# Editing a nanobody against human Grifin

The surface we are looking at belongs to human Grifin, a galectin-related protein. It is mostly beta strands, edged by loops, and it mixes charged side chains with hydrophobic ones. A nanobody covers it.

Here is the target: MAVQSKAFCAGGLAPGWKLLVQGHADSGEDRFETNFLLETGDIAFHIKPRFSSATVVGNAFQYGRWGPEQVSSIFPLAPGEPFEIEVSWDAEHFHVYAPEHKVLQFPCRQRPLGATTRVRVLSDHCLAQVELAKRGLSWGDRGY

And here is the starting binder: QVQLVESGGALVQPGGSLRLSCAASGFTFSSYDMRWYRQAPGKEREWVAYISDSGSSTSYEDSVKGRFTISRDDARNTVYLQMNSLKPEDTAVYYCATVGWYDTGGFDYWGQGTQVTVSS

The predicted pose of the binder on its target:
Amino acid sequence: MAVQSKAFCAGGLAPGWKLLVQGHADSGEDRFETNFLLETGDIAFHIKPRFSSATVVGNAFQYGRWGPEQVSSIFPLAPGEPFEIEVSWDAEHFHVYAPEHKVLQFPCRQRPLGATTRVRVLSDHCLAQVELAKRGLSWGDRGY
Amino acid sequence: QVQLVESGGALVQPGGSLRLSCAASGFTFSSYDMRWYRQAPGKEREWVAYISDSGSSTSYEDSVKGRFTISRDDARNTVYLQMNSLKPEDTAVYYCATVGWYDTGGFDYWGQGTQVTVSS
């Protein structure tokens, strides 16, 4: 069974915050994904590294269905290495960064962001940690 | 090992009621959202209902709103689907599902299904 790490955002996602996800993949077969959930069970934003193709996938899940994928070839992850992914958001987009890399910018397919109240990380191993943090100067030089 | 076992499917007349059960084992049931799906002959599997891990939030596909109710009993590791005012178009194999991986449709773990037949 996949291991879950969870964060709850009472009142929903607010601009000026970010999610830090720290994980570890032992091999290229290990799976890791992050889902931003609404109370309805819809997924406002799904993001996953796809090690088999060295891509990062973004999508959304509405009314029991996945929408079209958005795929980035910027893949700053390696099996056997710890990784850190930062997700931030504004009224229009989710933004995904890894250290020294802008990975993906995903248009919000549903509004308002306040309806998104949970974040869930799934991984093959019990090594994923999630932290909700306020964006600051030490983080802000990434341009958002 | 994760198991989901659906039961309670039957042949019923239009307007009748059924309660489906899904017994879960092999994982910490109270930590997982649960969903019901159904698949009619010749059609793709479609989402029916959702319940959050805490049970505090539910949602339904439009055609079943007001007729179907999803619930969970964490002490019994069981999710239920109460189906009222059944119609012939509700005829399908019903599956429960839990959180899985995106590349497998978002769910790795499915039950075997239970057949519901609503005869006209």
């Amino acid at each position: 069974m996949a291991v879950q790490s969870k964060a709850f955002c009472a009142g929903g996602l607010a601009p000026g915050w970010k999610l830090l996800v720290q994980g570890h993949a032992d091999s290229g077969e290990d799976r890791f994904e992050t889902n931003f959930l609404l109370e309805t069970g819809d997924i406002a934003f799904h993001i996953k590294p796809r090690f088999s193709s060295a891509t990062v996938v973004g999508n959304a899940f509405q009314y029991g269905r996945w929408g079209p994928e958005q795929v980035s070839s910027i893949f700053p992850l390696a099996p056997g290495e710890p990784f850190e992914i930062e997700v931030s958001w504004d009224a229009e987009h989710f933004h995904v960064y890894a250290p020294e890399h802008k990975v993906l910018q995903f248009p919000c397919r549903q509004r308002p962001l306040g309806a998104t109240t949970r974040v869930r990380v799934l991984s093959d191993h019990c090594l994923a940690q999630v932290e909700l943090a306020k964006r600051g100067l030490s983080w802000g030089d990434r341009g958002y | 090992q994760v198991q989901l076992v659906e039961s309670g499917g039957a042949l019923v007349q239009p307007g009748g009621s059924l309660r489906l059960s899904c017994a879960a084992s092999g994982f910490t049931f109270s930590s997982y959202d649960m969903r019901w799906y159904r698949q009619a002959p010749g059609k793709e599997r479609e989402w029916v209902a959702y319940i959050s891990d805490s049970g505090s939030s539910t949602s339904y596909e439009d055609s079943v709103k007001g007729r179907f109710t999803i619930s969970r009993d964490d002490a019994r590791n069981t999710v239920y689907l109460q189906m009222n005012s059944l119609k012939p178009e509700d005829t399908a194999v019903y599956y429960c599902a839990t959180v899985g991986w995106y590349d497998t449709g978002g769910f790795d773990y499915w039950g075997q299904g239970t057949q519901v037949t609503v005869s006209s």

Nothing here is measured in a lab: every structure and every outcome is a computer prediction. We number each chain sequentially, without an antibody scheme.

At the outset, the binder's D33 forms salt bridges with target R118 and R120, and its D53 with target K6 and R118. In CDR3, W101 and Y102 lie across the strands.

## Trial 1: S52T and V99M

We begin with S52T in CDR2 and V99M in CDR3. The serine grazes target R118, and the valine rests on target L122.

The thing to know about this pair is that it strengthens the predicted interaction, so it becomes the running best. M99 now lies against target I43, T52 brushes target E39 and R118, and binder S57 hydrogen-bonds to the E39 backbone. Methionine's longer reach may suit this hydrophobic spot, but the edits arrive together, so we cannot divide the credit.

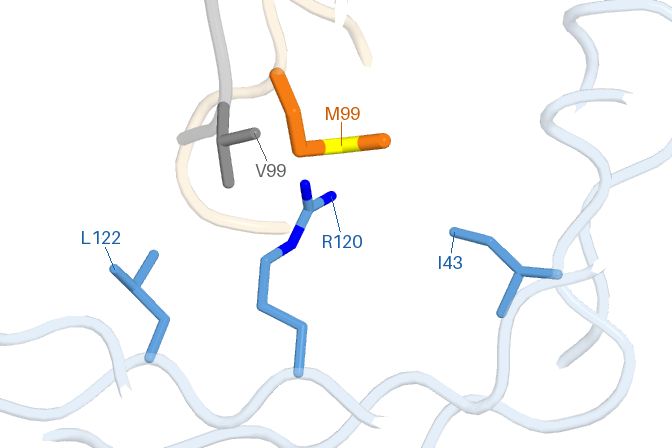
V99M near target I43, R120 and L122, with the old side chain gray, the new one orange and the target's residues blue. Each close-up shows one of several predicted models, with close polar atoms joined by dashes; a bond that most other predictions lack is treated as absent in the text.

## Trial 2: Y50K and W101E

Next come Y50K and W101E. Y50 sits on target T40 and G41 and hydrogen-bonds to target R118. W101 spreads over target R31 to E33 and L122 to D124.

Status of this pair: predicted affinity sharply diminished versus the running best. The binder can no longer be placed reliably, so we have no new contacts to read. Trading two aromatic rings for charges probably removes important packing.

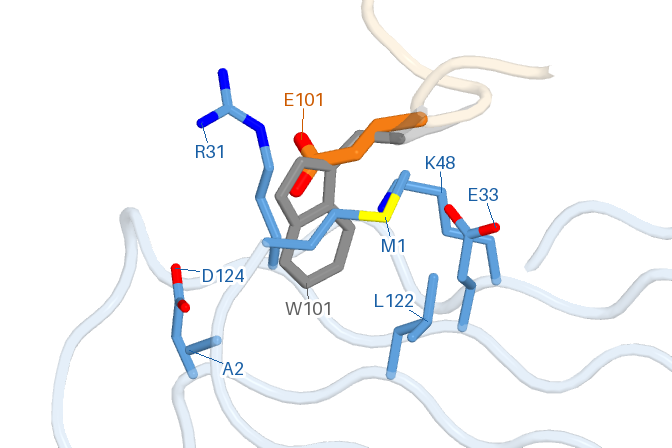
W101E among target residues including R31, E33, L122 and D124.

## Trial 3: T52S and G105K

Now take T52S with G105K. T52 only skims target E39 and R118, and G105, in CDR3, has no lasting contact.

Once these edits are in the sequence, affinity is expected to be about unchanged, and the running best stays. K105 finds no steady partner, so its charge likely adds little. Binder T104 meets target E69, while S57 loses its hydrogen bond and the binder's Y102 and D103 lose some packing.

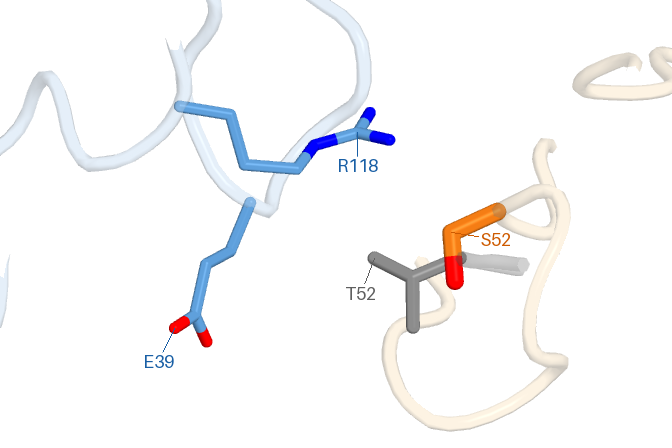
T52S beside target E39 and R118.

## Trial 4: T52S and S59Y

Here T52S, at that lightly engaged position, comes with S59Y. S59, in CDR2, leans on target T40 and hydrogen-bonds to its backbone.

Predicted affinity for this variant stays about the same, and neither edit is kept. Y59 still touches target T40, without the hydrogen bond. Binder D53 loses its salt bridge to target K6, but new contacts with target M1 and R120 may compensate.

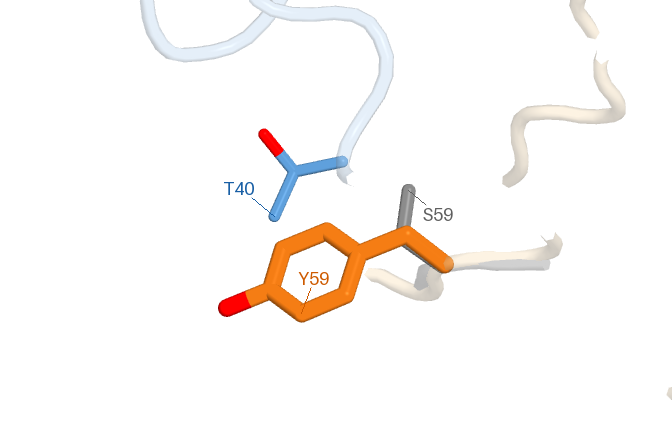
S59Y next to target T40.

## Trial 5: T52S and A97V

This time T52S is paired with A97V. T52 brushes target E39 and R118, while A97, at the base of CDR3, has no steady hold on Grifin.

In this variant, the modelled bond with the target is slightly stronger than in the running best. Both edits carry forward, giving us the starting sequence plus A97V and V99M. The contacts do not explain the gain: V97 has no steady partner either, and binder S57 loses its hydrogen bond. Valine might support the loop from within.

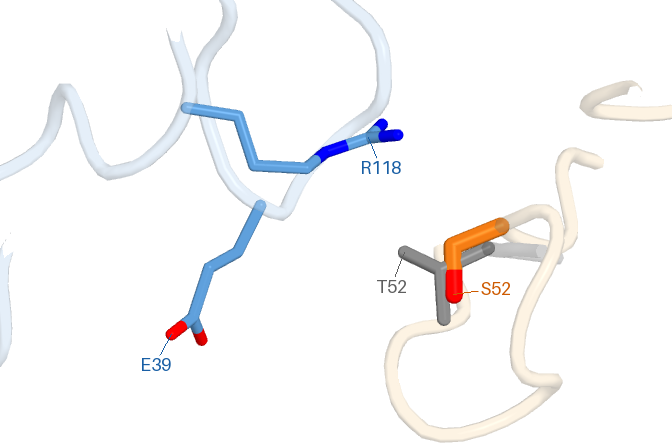
T52S with target E39 and R118 nearby.

## Trial 6: Y32F and V97A

We turn to Y32F in CDR1, together with V97A. Y32 just reaches target Q4, and V97 stays off the interface.

The thing to know about these edits is that they leave the predicted interaction essentially alone, so we keep neither. F32 settles against target Q4, and A97 makes no steady contact. The tyrosine's hydroxyl seems dispensable here.

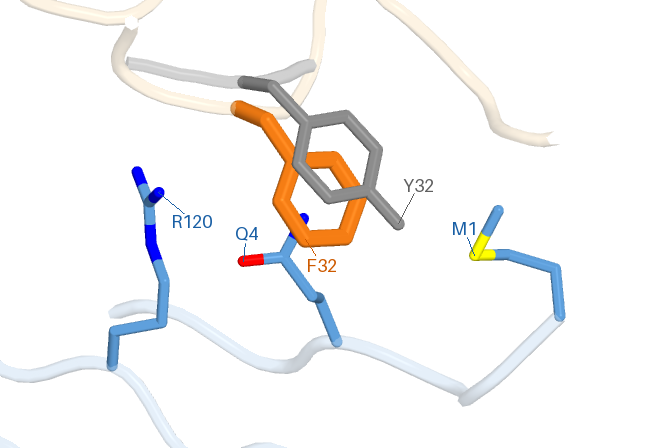
Y32F near target M1, Q4 and R120.

## Trial 7: V97A and F107L

Now consider V97A with F107L, both in CDR3. Neither old side chain touches the target consistently in the running best.

Status of this pair: computed affinity roughly retained, with no change of running best. L107 only grazes target G64, which suggests that a smaller hydrophobic residue is tolerated at this edge.

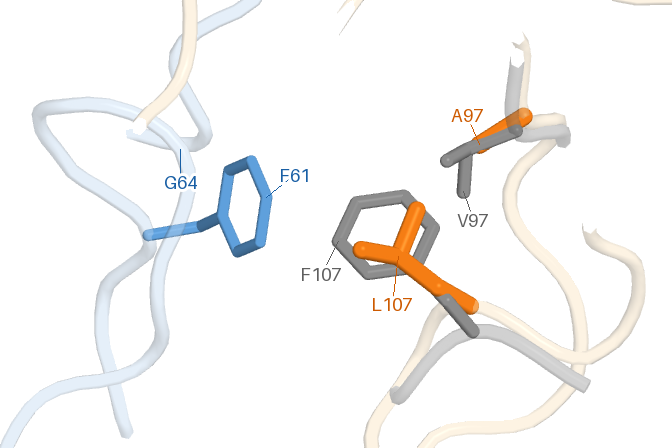
F107L and V97A, with target F61 and G64.

## Trial 8: V97A and M99Y

Here V97A accompanies M99Y. V97 has no target partner, while M99 nestles against target I43 and F61.

With these edits in the sequence, expected affinity is lower, and both are dropped. Y99 hydrogen-bonds to target E33 and N35 and lies against target N35, R120 and L122. Notice that it has left the hydrophobic pair. The new polar contacts may not repay that loss, though V97A could contribute too.

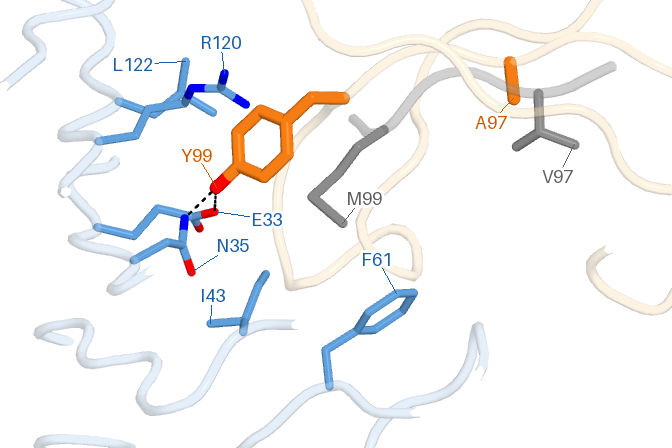
M99Y and V97A, with target E33, N35, I43, F61, R120 and L122.

## Trial 9: Y109S

Y109S comes alone, at the end of CDR3. The tyrosine touches target M1 in the starting design but has no steady contact in the running best.

Predicted affinity for the Y109S variant goes up slightly, and it becomes the running best. S109 has no target partner either, but binder D103 gains a salt bridge with target K48. The effect is presumably indirect, perhaps through how the loop sits.

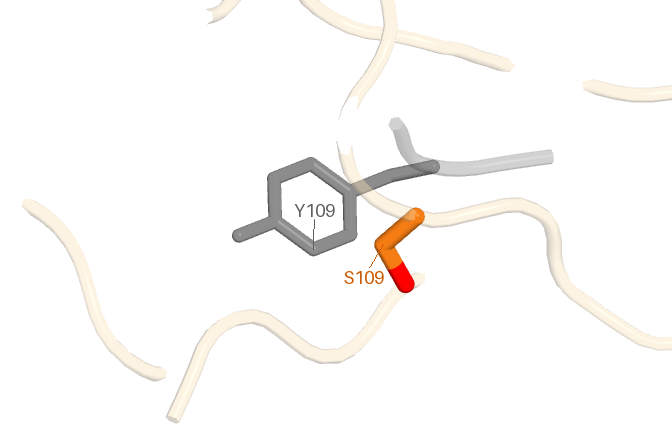
Y109S, with no target residue close enough to draw.

## Trial 10: S59N, V97A and S109Y

Now S59N joins two reversions, V97A and S109Y. Of the old residues, only S59 engages the target, at T40.

In this variant, the computed bond with the target is about as strong as in the running best, which stays in place. N59 preserves the packing and the backbone hydrogen bond at target T40, so another small polar residue apparently serves. Y109 meets target M1, while binder F107 loses touch with target F61.

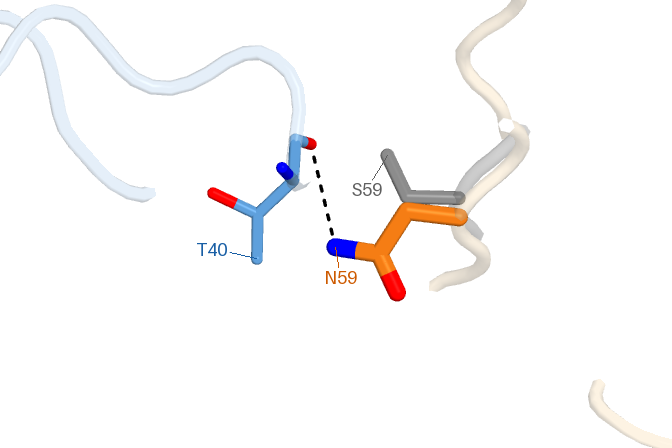
S59N beside target T40.

## Trial 11: V97A and S109V

Next we have V97A with S109V. Neither V97 nor S109 holds on to the target.

The thing to know about this pair is that it slightly weakens the modelled interaction, so it is set aside. The new residues also lack steady contacts. Binder W101 gains target F32, and binder F107 loses target F61. That hints at a small loop adjustment, without clearly explaining the decline.

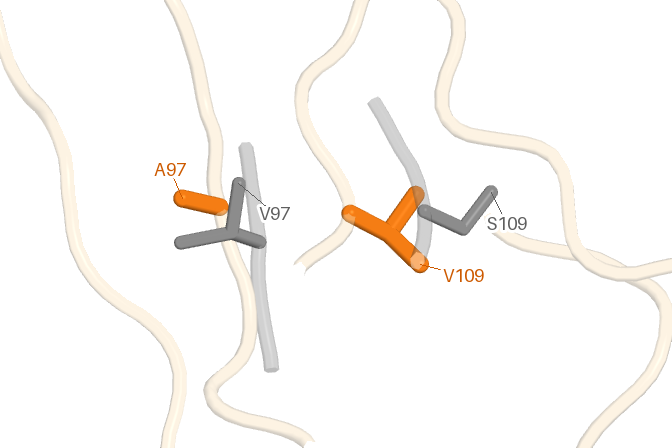
S109V and V97A, with no target residue near enough to show.

## Trial 12: Y50W, V97A and S109Y

Here Y50W comes with V97A and S109Y, at two positions currently out of contact. Recall that Y50 covers target T40 and G41 and hydrogen-bonds to target R118.

Status of this trio: predicted affinity diminished versus the running best, so none is kept. W50 covers target E39 to G41, and Y109 touches target M1, but position 50's bond to target R118 is gone. Tryptophan lacks tyrosine's hydroxyl, a plausible cause, although the reversions may share responsibility.

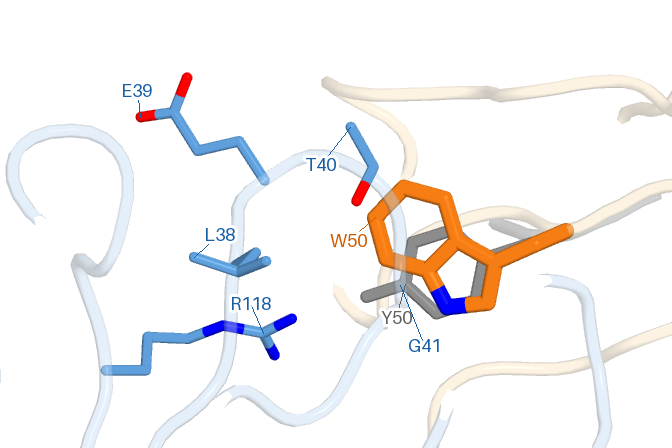
Y50W alongside target L38 to G41 and R118.

## Trial 13: Y50H and W101Y

Now take Y50H with W101Y. Y50 links the target's T40 loop to its R118, and W101 spans target A2, R31, E33 and L122 to D124.

Once these edits are in, affinity is predicted to be far lower, and the running best stands. The binder shifts on the surface. H50 bonds to the backbone of target T40 instead of target R118. Y101 moves to target H46, K48 and W66, where binder Y102 ordinarily sits. Aromatic character alone seems insufficient, though we cannot separate the two edits.

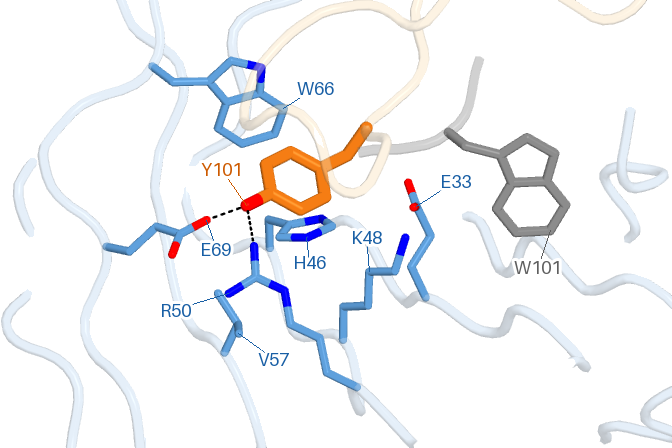
W101Y among target residues including E33, H46, K48, R50, W66 and E69.

## Trial 14: V97A, G100S and S109Y

Here G100S accompanies V97A and S109Y. G100 lightly brushes target E33 and L122, and the other two have no steady contact.

Predicted affinity for this variant goes down steeply, and the edits are discarded. S100 only grazes target M1. Binder D53 loses its salt bridge to target R118, M99 leaves target I43, and W101 and D103 find new partners in target K48 and R31. The same reversions are tolerated in trial 10, so suspicion falls on G100S: glycine may permit a backbone shape that serine resists.

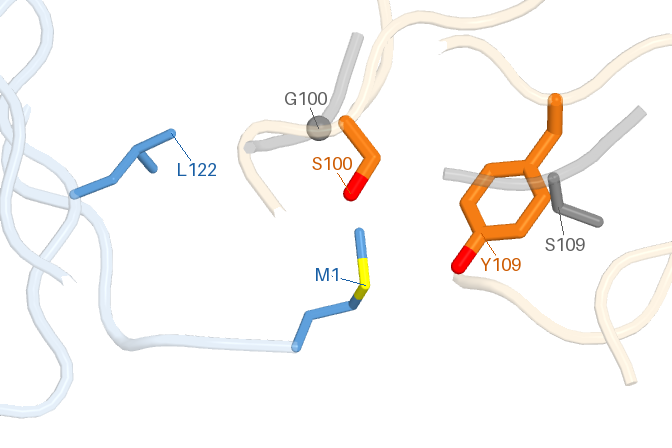
G100S and S109Y, with target M1 and L122.

## The design with A97V, V99M and Y109S

The overall best comes from trial 9, and it is predicted to bind far better than the start, with a confidently modelled interface.

Its sequence is: QVQLVESGGALVQPGGSLRLSCAASGFTFSSYDMRWYRQAPGKEREWVAYISDSGSSTSYEDSVKGRFTISRDDARNTVYLQMNSLKPEDTAVYYCVTMGWYDTGGFDSWGQGTQVTVSS

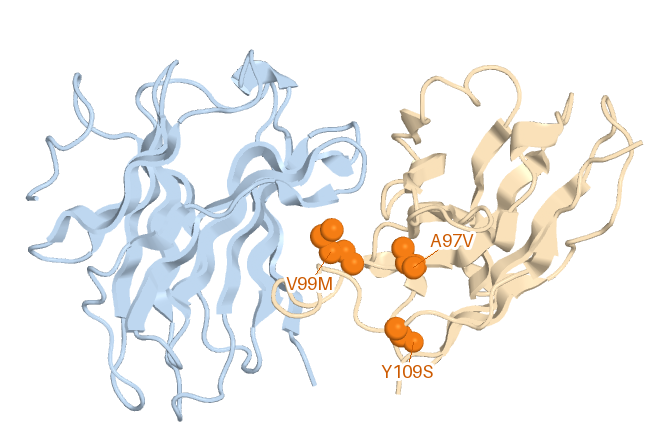
The whole final complex, with the target pale blue, the binder pale orange and the A97V, V99M and Y109S side chains as orange spheres.

So what does Grifin want from a binder? The predictions favor a broad tryptophan at 101, preceded by glycine at 100 and followed by a tyrosine that hydrogen-bonds to target N59 and E69. They favor a flexible, hydrophobic methionine at 99, against target I43, F61 and W66, and tyrosine at 50, reaching target R118. Around these, the binder's acidic D33, D53 and D103 answer the target's lysines and arginines.

Valine at 97 and serine at 109 go with small, apparently indirect gains, while binder positions 32, 52, 59, 105 and 107 seem to tolerate the edits tried. What the predictions discourage, always on the evidence of combined edits, is replacing Y50 and W101, even with other rings, putting tyrosine at 99, or giving position 100 a side chain.